# Mutating a nanobody against a rhodanese-like protein

The starting nanobody sat with all three CDRs against a largely helical face of its target, a rhodanese-like protein from Haliscomenobacter. Every structure and every change in binding described here came from computational prediction rather than experiment. Residues are numbered sequentially along each chain, not by an antibody scheme.

Target sequence: MNLDACEINRWELLRRQLNNLDQQHFQKLQHELPDAVVLDVRTLAEFEAEHLPAAIHMDYFGADLIEKMDALDKSKTYLVYCRSGRRSVRVCVLMRNSGFEKIYNLDGGMKMWV

Starting nanobody: QVKLEESGGGSVQTGGSLRLTCAASGRILKYYPVGWFRQAPGKEREFVSGIDGIFGSTGYADSVKGRFTISRDNAKNTVDLQMNSLKPEDTAIYYCAAGSNIDSNWSVEYFGYWGQGTQVTVSS

Predicted starting complex, target first:
Amino acid sequence: MNLDACEINRWELLRRQLNNLDQQHFQKLQHELPDAVVLDVRTLAEFEAEHLPAAIHMDYFGADLIEKMDALDKSKTYLVYCRSGRRSVRVCVLMRNSGFEKIYNLDGGMKMWV
Amino acid sequence: QVKLEESGGGSVQTGGSLRLTCAASGRILKYYPVGWFRQAPGKEREFVSGIDGIFGSTGYADSVKGRFTISRDNAKNTVDLQMNSLKPEDTAIYYCAAGSNIDSNWSVEYFGYWGQGTQVTVSS
């Protein structure tokens, strides 16, 4: 049960501080930066059903999420997505707070992908 | 190996104040939601207050808004609940709980780790 609207306002405030890309710009950056890492933060079931090419899976709900994040090379560029953008925004904020510098969020998630 | 311990409970008169502290080991509270819950005799455990790990945003049950304040100390790995203007209806065992994952939801089932509880008694 969500308690009030303060969490929604905080989510939007923090989302606005991220590098948010639509599909076109997300794809362009992936093409321009062949060493960029695409992170799929959806569930395993979502990932196995379909996912972006070469995506690495890091389940937002996973018990090992922090361990997986800590194992990542912080010098690389990360292109992060989930279904709707809700989970990926939180992962991007977590990564920024953990010393990652080059992080891009797929705004609106895979739901908007054509 | 996750351990949560509550402290700071006790007895006070109506209008008094208490400060509860939840100290954790085996879990870094800055990543996970932390909630305070309470249970009065014969009643179900109810949400009191919570703090989200990643965003740091706070939530309060309507019955305690304006009287209770939740805060976190990342260096000590503790979460506090400052309880002011206490009323007899605040009498309960207070439990600290930490989320099973980083997602915030204040329903009891989303918290995988619980303390043993600390008694708070507010007399007339």

In CDR1, Tyr31 lay against the target's Ile66 and Leu94. In CDR2, Ile54 and Phe55 covered a patch formed by target Arg10, Trp11, Leu14, Arg90, Val93 and Leu94, while Asp52 paired with Arg90 but sat close to the like-charged Glu7. CDR3 residues Asn101, Ile102 and Asp103 gathered around the target loop bearing Tyr60 and Phe61.

Each round mutated the nanobody and compared it with the parent, the best design up to that point.

## Round 1: Asn101→Thr

Asn101, in CDR3, rested against the target's Phe61. Threonine there was predicted to be strongly deleterious, and the complex could no longer be placed reliably. Threonine branches close to the backbone and lacks the amide, so it may have fitted poorly beside the target loop.

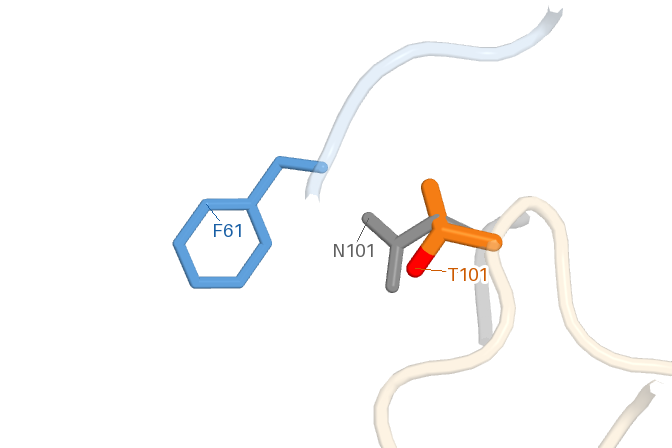
Asn101→Thr beside target Phe61, with the old side chain in gray, the new one in orange and target residues in blue. Throughout, dashed lines are the polar contacts of just the one model drawn; only those that persist from model to model count as bonds in the text.

## Round 2: Asp103→Asn

Asp103 touched the target's Tyr60 and Phe61, hydrogen-bonded to Tyr60 and formed a salt bridge with Arg86. The asparagine variant was a far poorer predicted binder, with no dependable binding mode. The two side chains are nearly the same shape, which suggested that the negative charge mattered near Arg86.

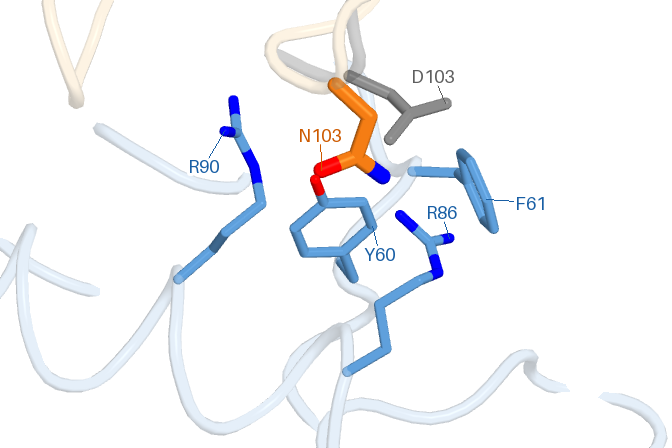
Asp103→Asn, laid onto the parent's pose, with target Tyr60, Phe61, Arg86 and Arg90.

## Round 3: Tyr31→His/Tyr32→Arg/Ser57→Asp

In CDR1, Tyr31 contacted target Ile66 and Leu94, and Tyr32 only grazed Ile66. In CDR2, Ser57 hydrogen-bonded to target Glu7. With all three replaced, the modelled interaction got stronger, and this design became the parent.

His31 kept the tyrosine's contacts, Arg32 brushed Ala63 and Ile66, and Asp57 formed a salt bridge with Arg10. The nanobody's unchanged Arg27 also gained a salt bridge to target Asp70. Better charge pairing was a plausible explanation, but no single mutation could be credited.

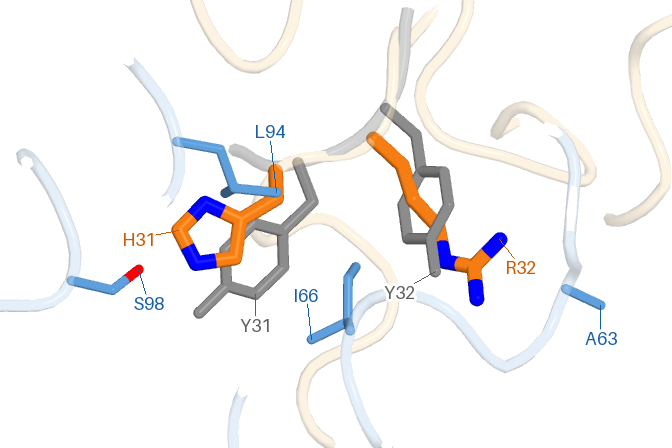
Tyr31→His and Tyr32→Arg with target Ala63, Ile66, Leu94 and Ser98.

## Round 4: Ile54→Val

Ile54 of CDR2 lay on the target helix carrying Arg90, Val93 and Leu94. Trimming it to valine was expected to help, and the mutation was carried forward. Val54 kept all three contacts, and a backbone hydrogen bond to target Asn97 appeared. The smaller side chain may have settled more comfortably on the helix, though the contacts did not establish why.

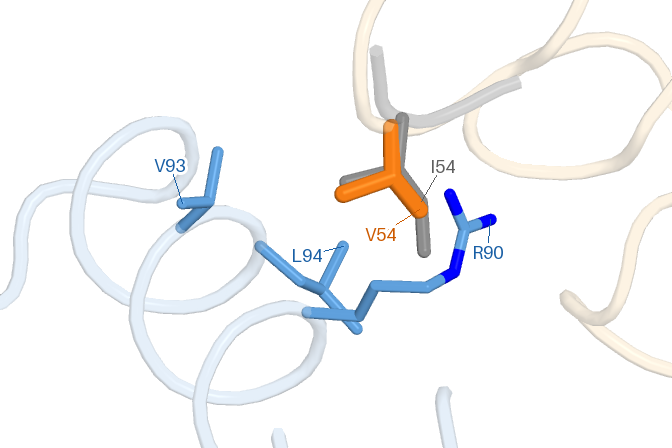
Ile54→Val against target Arg90, Val93 and Leu94.

## Round 5: Arg32→Val

In the new parent, Arg32 hydrogen-bonded to the backbone of target Ala63 and leaned on Ile66. Valine was predicted to hurt badly, leaving the nanobody's position uncertain. A short hydrocarbon side chain cannot donate that hydrogen bond, which probably helped tether CDR1.

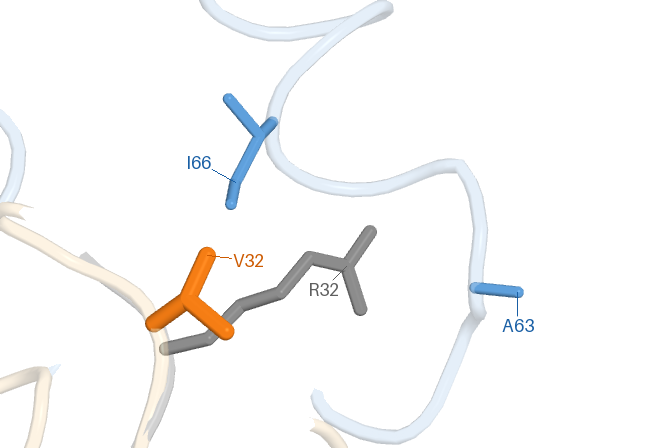
Arg32→Val, laid onto the parent's pose, with target Ala63 and Ile66.

## Round 6: Asp103→Gly

Asp103 still hydrogen-bonded to target Tyr60 and touched both aromatic residues of that loop, although this parent showed no salt bridge to Arg86. With glycine, the modelled interaction became much weaker and no reliable complex emerged. Losing the side chain presumably removed those contacts and may also have loosened CDR3.

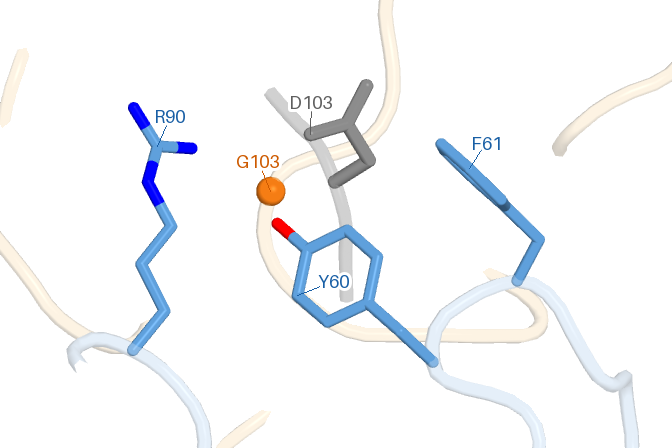
Asp103→Gly with target Tyr60, Phe61 and Arg90.

## Round 7: Phe55→Glu/Ile102→Tyr/Asp103→Val

Phe55 lay among target Arg10, Trp11, Leu14, Arg90 and Val93, with a backbone hydrogen bond to Arg10. Ile102 nestled against Tyr60, Leu65, Ile66 and Leu94, with a backbone hydrogen bond to Arg90, and Asp103 held Tyr60 and Phe61. The triple mutant was a much poorer predicted binder and could not be positioned with any certainty.

It put a charge on a largely hydrophobic patch, added bulk at a well-surrounded position and removed an acid near Arg86. Any of these could have been responsible.

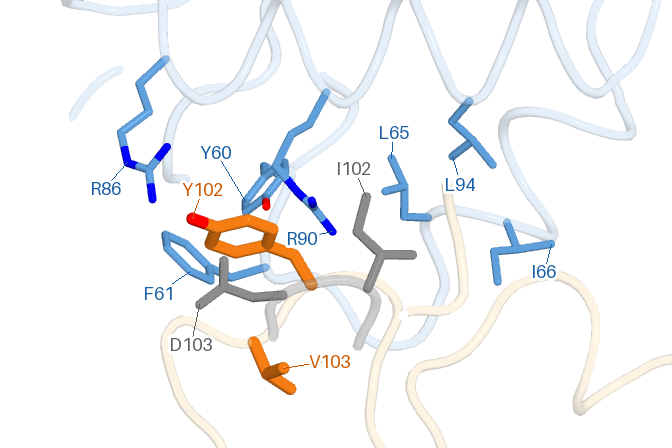
Ile102→Tyr and Asp103→Val, laid onto the parent's pose, with target residues including Tyr60, Phe61, Leu65, Ile66 and Arg86.

## Round 8: Asp103→Glu

Asp103, hydrogen-bonded to target Tyr60 and in contact with Phe61, was lengthened by one methylene. The change was predicted to be beneficial, and the variant took over as parent. Glu103 preserved those contacts and restored the salt bridge to Arg86. Its extra reach probably made it easier to engage the tyrosine and the arginine at once.

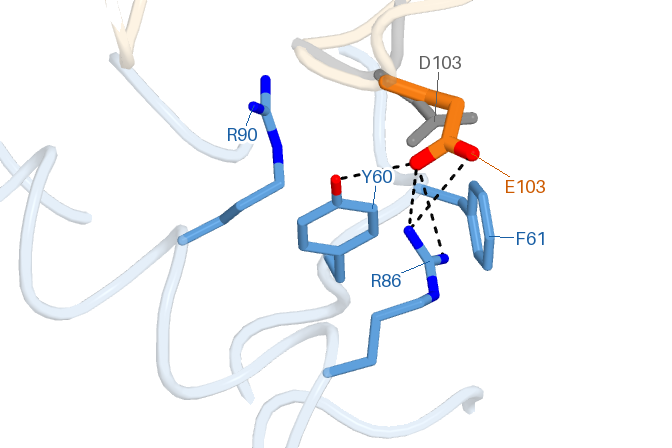
Asp103→Glu with target Tyr60, Phe61, Arg86 and Arg90.

## Round 9: Asp57→Glu

Asp57 sat against target Arg10 and formed a salt bridge with it. Glutamate was predicted to be neutral, so the parent kept its aspartate. Glu57 still touched Arg10 but lost the salt bridge, suggesting that this particular pairing contributed little, or that a nearby negative charge was enough.

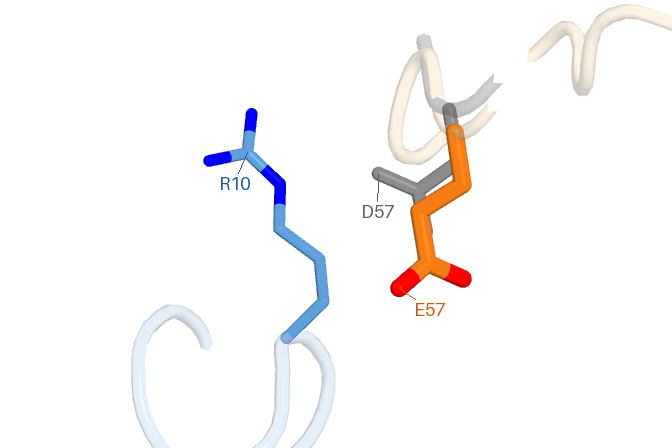
Asp57→Glu beside target Arg10.

## Round 10: Glu103→Ile

Glu103 linked target Tyr60, Phe61 and Arg86. Isoleucine weakened the modelled interaction and was not kept. It still touched both rings but could form neither the hydrogen bond nor the salt bridge. Nanobody Arg32 also lost its bond to Ala63, and Asn101 its contact with Phe61.

Hydrophobic contact alone seemed an incomplete substitute for the acid. The contacts did not explain why this cost less than asparagine had, though the parents differed.

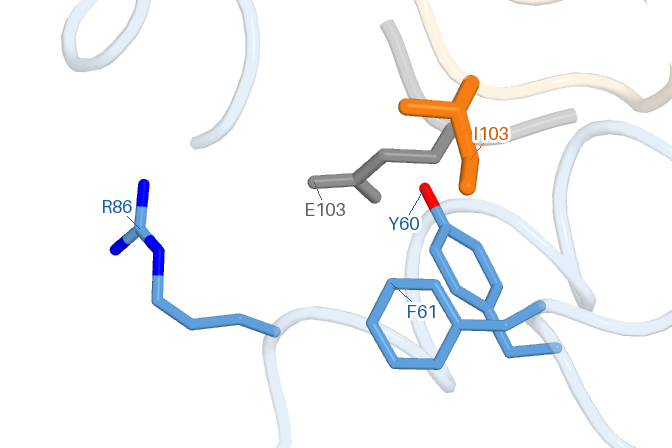
Glu103→Ile with target Tyr60, Phe61 and Arg86.

## Round 11: His31→Tyr/Arg32→Tyr/Val54→Ile

These mutations restored three starting residues. In the parent, His31 touched target Ile66 and Leu94 and hydrogen-bonded to Ser98, Arg32 bonded to the Ala63 backbone, and Val54 lay on Arg90, Val93 and Leu94. Reverting them together was expected to hurt, and the parent stood.

Tyr31 gained contact with Met69 but lost the Ser98 bond, and Tyr32 merely skimmed Ile66. The Arg27–Asp70 salt bridge, Asn101's hydrogen bond to Phe61 and Ile102's contact with Ile66 also disappeared. Ile54 kept all of valine's contacts, including the backbone bond to Asn97, so that bond did not require valine. The losses pointed toward CDR1 without isolating a cause.

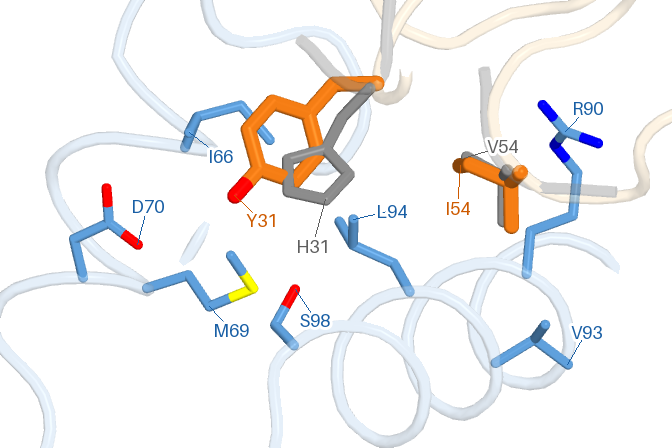
Val54→Ile and His31→Tyr with target residues including Ile66, Met69, Val93, Leu94 and Ser98.

## Round 12: Asn101→Met

Asn101 now both touched target Phe61 and hydrogen-bonded to its backbone. Methionine made for a far poorer predicted binder. It retained contact with Phe61 but not the hydrogen bond, and Arg32's bond to Ala63 went too. The position appeared to need a compact polar group able to meet the loop's backbone.

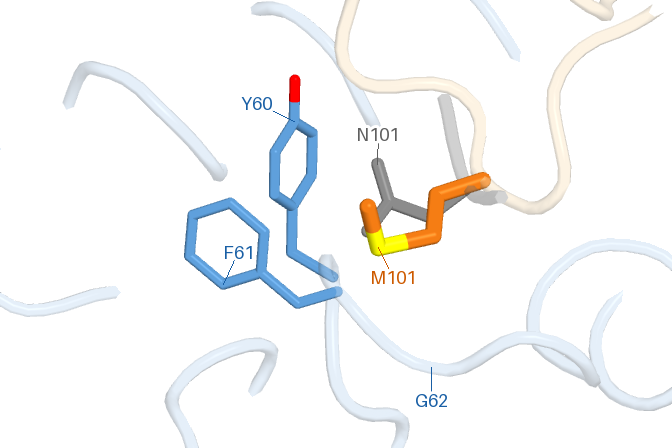
Asn101→Met beside target Tyr60, Phe61 and Gly62.

## Round 13: Arg27→Met

Arg27, in CDR1, formed a salt bridge with target Asp70. Replacing it with methionine was predicted to be deleterious. Met27 made no consistent contact with the target, and Arg32 again lost its bond to Ala63. The charge pair probably helped hold CDR1 in place.

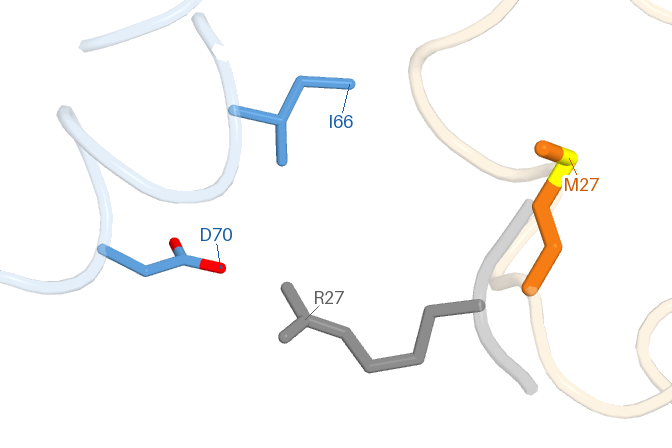
Arg27→Met with target Ile66 and Asp70.

## Round 14: Ile102→Tyr

Ile102 sat among target Tyr60, Leu65, Ile66 and Leu94, with a backbone hydrogen bond to Arg90. Tyrosine, this time on its own, was expected to hurt severely and gave no trustworthy complex. The ring and its hydroxyl were probably too large and polar for this hydrophobic pocket. This mutation might therefore have sufficed to cause the loss in round 7.

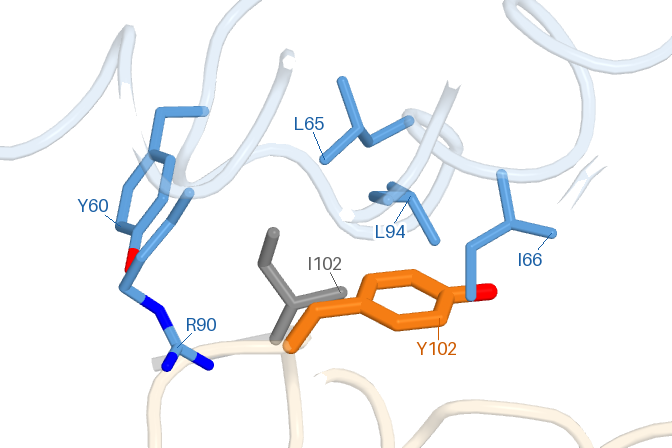
Ile102→Tyr, laid onto the parent's pose, with target Tyr60, Leu65, Ile66, Arg90 and Leu94.

## Round 15: Asn101→Phe/Ile102→Thr/Ser104→Met

Of these CDR3 residues, Asn101 bonded to the target's Phe61 backbone, Ile102 filled the hydrophobic pocket and Ser104 made only glancing contact with Arg90. The modelled interaction became far weaker, and the nanobody had no well-defined placement. Phenylalanine lacks the amide and threonine offers less hydrophobic surface, but their effects could not be separated from each other or from that of Met104.

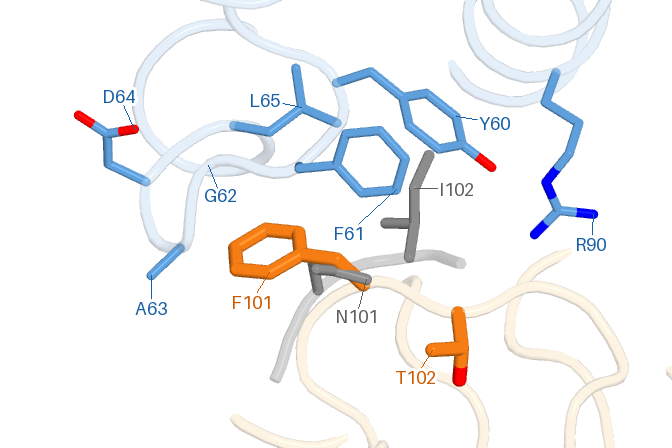
Asn101→Phe and Ile102→Thr, laid onto the parent's pose, with target Tyr60 through Leu65 and Arg90.

## Round 16: Arg32→His

Arg32 reached across to hydrogen-bond with the backbone of target Ala63. Histidine was predicted to be strongly deleterious. It only brushed Ile66, while Phe55 lost its backbone bond to Arg10 and Ile102 its contact with Ile66. Although histidine can donate hydrogen bonds, it apparently lacked arginine's reach, and the disturbance extended to both other CDRs.

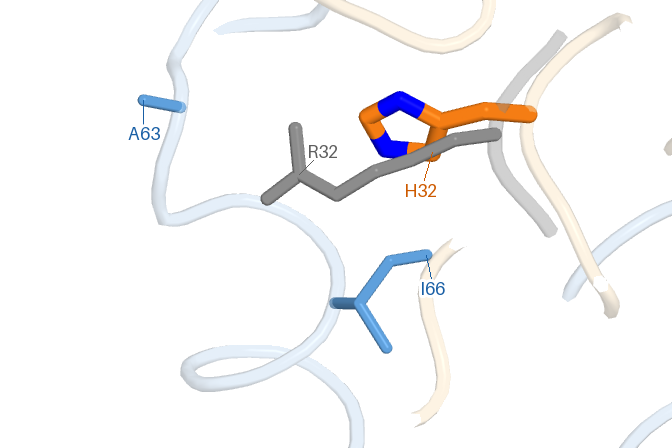
Arg32→His with target Ala63 and Ile66.

## Round 17: Asn101→Leu

Asn101, resting on target Phe61 and bonded to its backbone, was exchanged for leucine, which is similar in shape but nonpolar. The result was a much poorer predicted binder. Leu101 still touched Phe61, but the hydrogen bond was gone, as was Arg32's bond to Ala63. Together with the methionine result, this argued that the amide mattered more than filling the space.

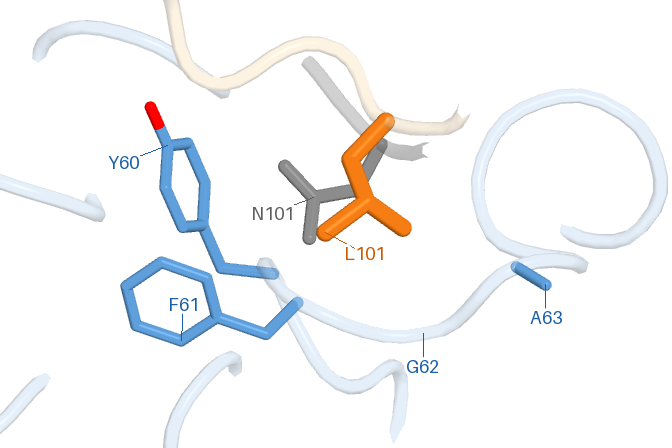
Asn101→Leu with target Tyr60, Phe61, Gly62 and Ala63.

## The final design

The best design was the one from round 8, carrying Tyr31→His/Tyr32→Arg/Ile54→Val/Ser57→Asp/Asp103→Glu. It was a far better predicted binder than the starting nanobody, and its interface was modelled with confidence.

Final nanobody: QVKLEESGGGSVQTGGSLRLTCAASGRILKHRPVGWFRQAPGKEREFVSGIDGVFGDTGYADSVKGRFTISRDNAKNTVDLQMNSLKPEDTAIYYCAAGSNIESNWSVEYFGYWGQGTQVTVSS

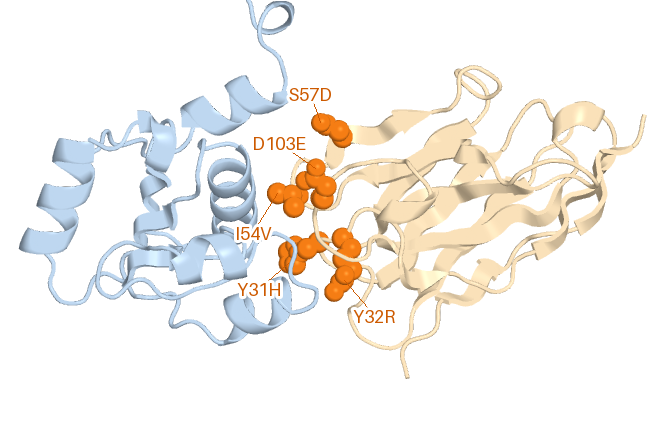
The final complex, with the target in pale blue, the nanobody in pale orange and side chains that differ from the start as orange spheres.

## What this target wants from a binder

The predictions favored a hydrophobic center surrounded by precisely placed polar groups. At the center, nanobody Ile102 fitted among target Tyr60, Leu65, Ile66 and Leu94, and valine was preferred to isoleucine at position 54. Phe55 covered Trp11, Leu14 and Val93, though it was never mutated alone.

Around that center, the models favored Asn101 for the target's Phe61 backbone, the long donor Arg32 for the Ala63 backbone, and an acid at position 103, preferably glutamate, for Tyr60 and Arg86. Arg27 complemented target Asp70, and either acid served at position 57 near Arg10. His31 met Ser98 and Asp52 paired with Arg90, but their individual contributions were not tested.

The predictions argued against tyrosine in the Ile102 pocket, shorter side chains at position 32, and removing the charge at 27 or 103. They also disfavored replacing the Asn101 amide, even with a hydrophobic residue that still touched the target.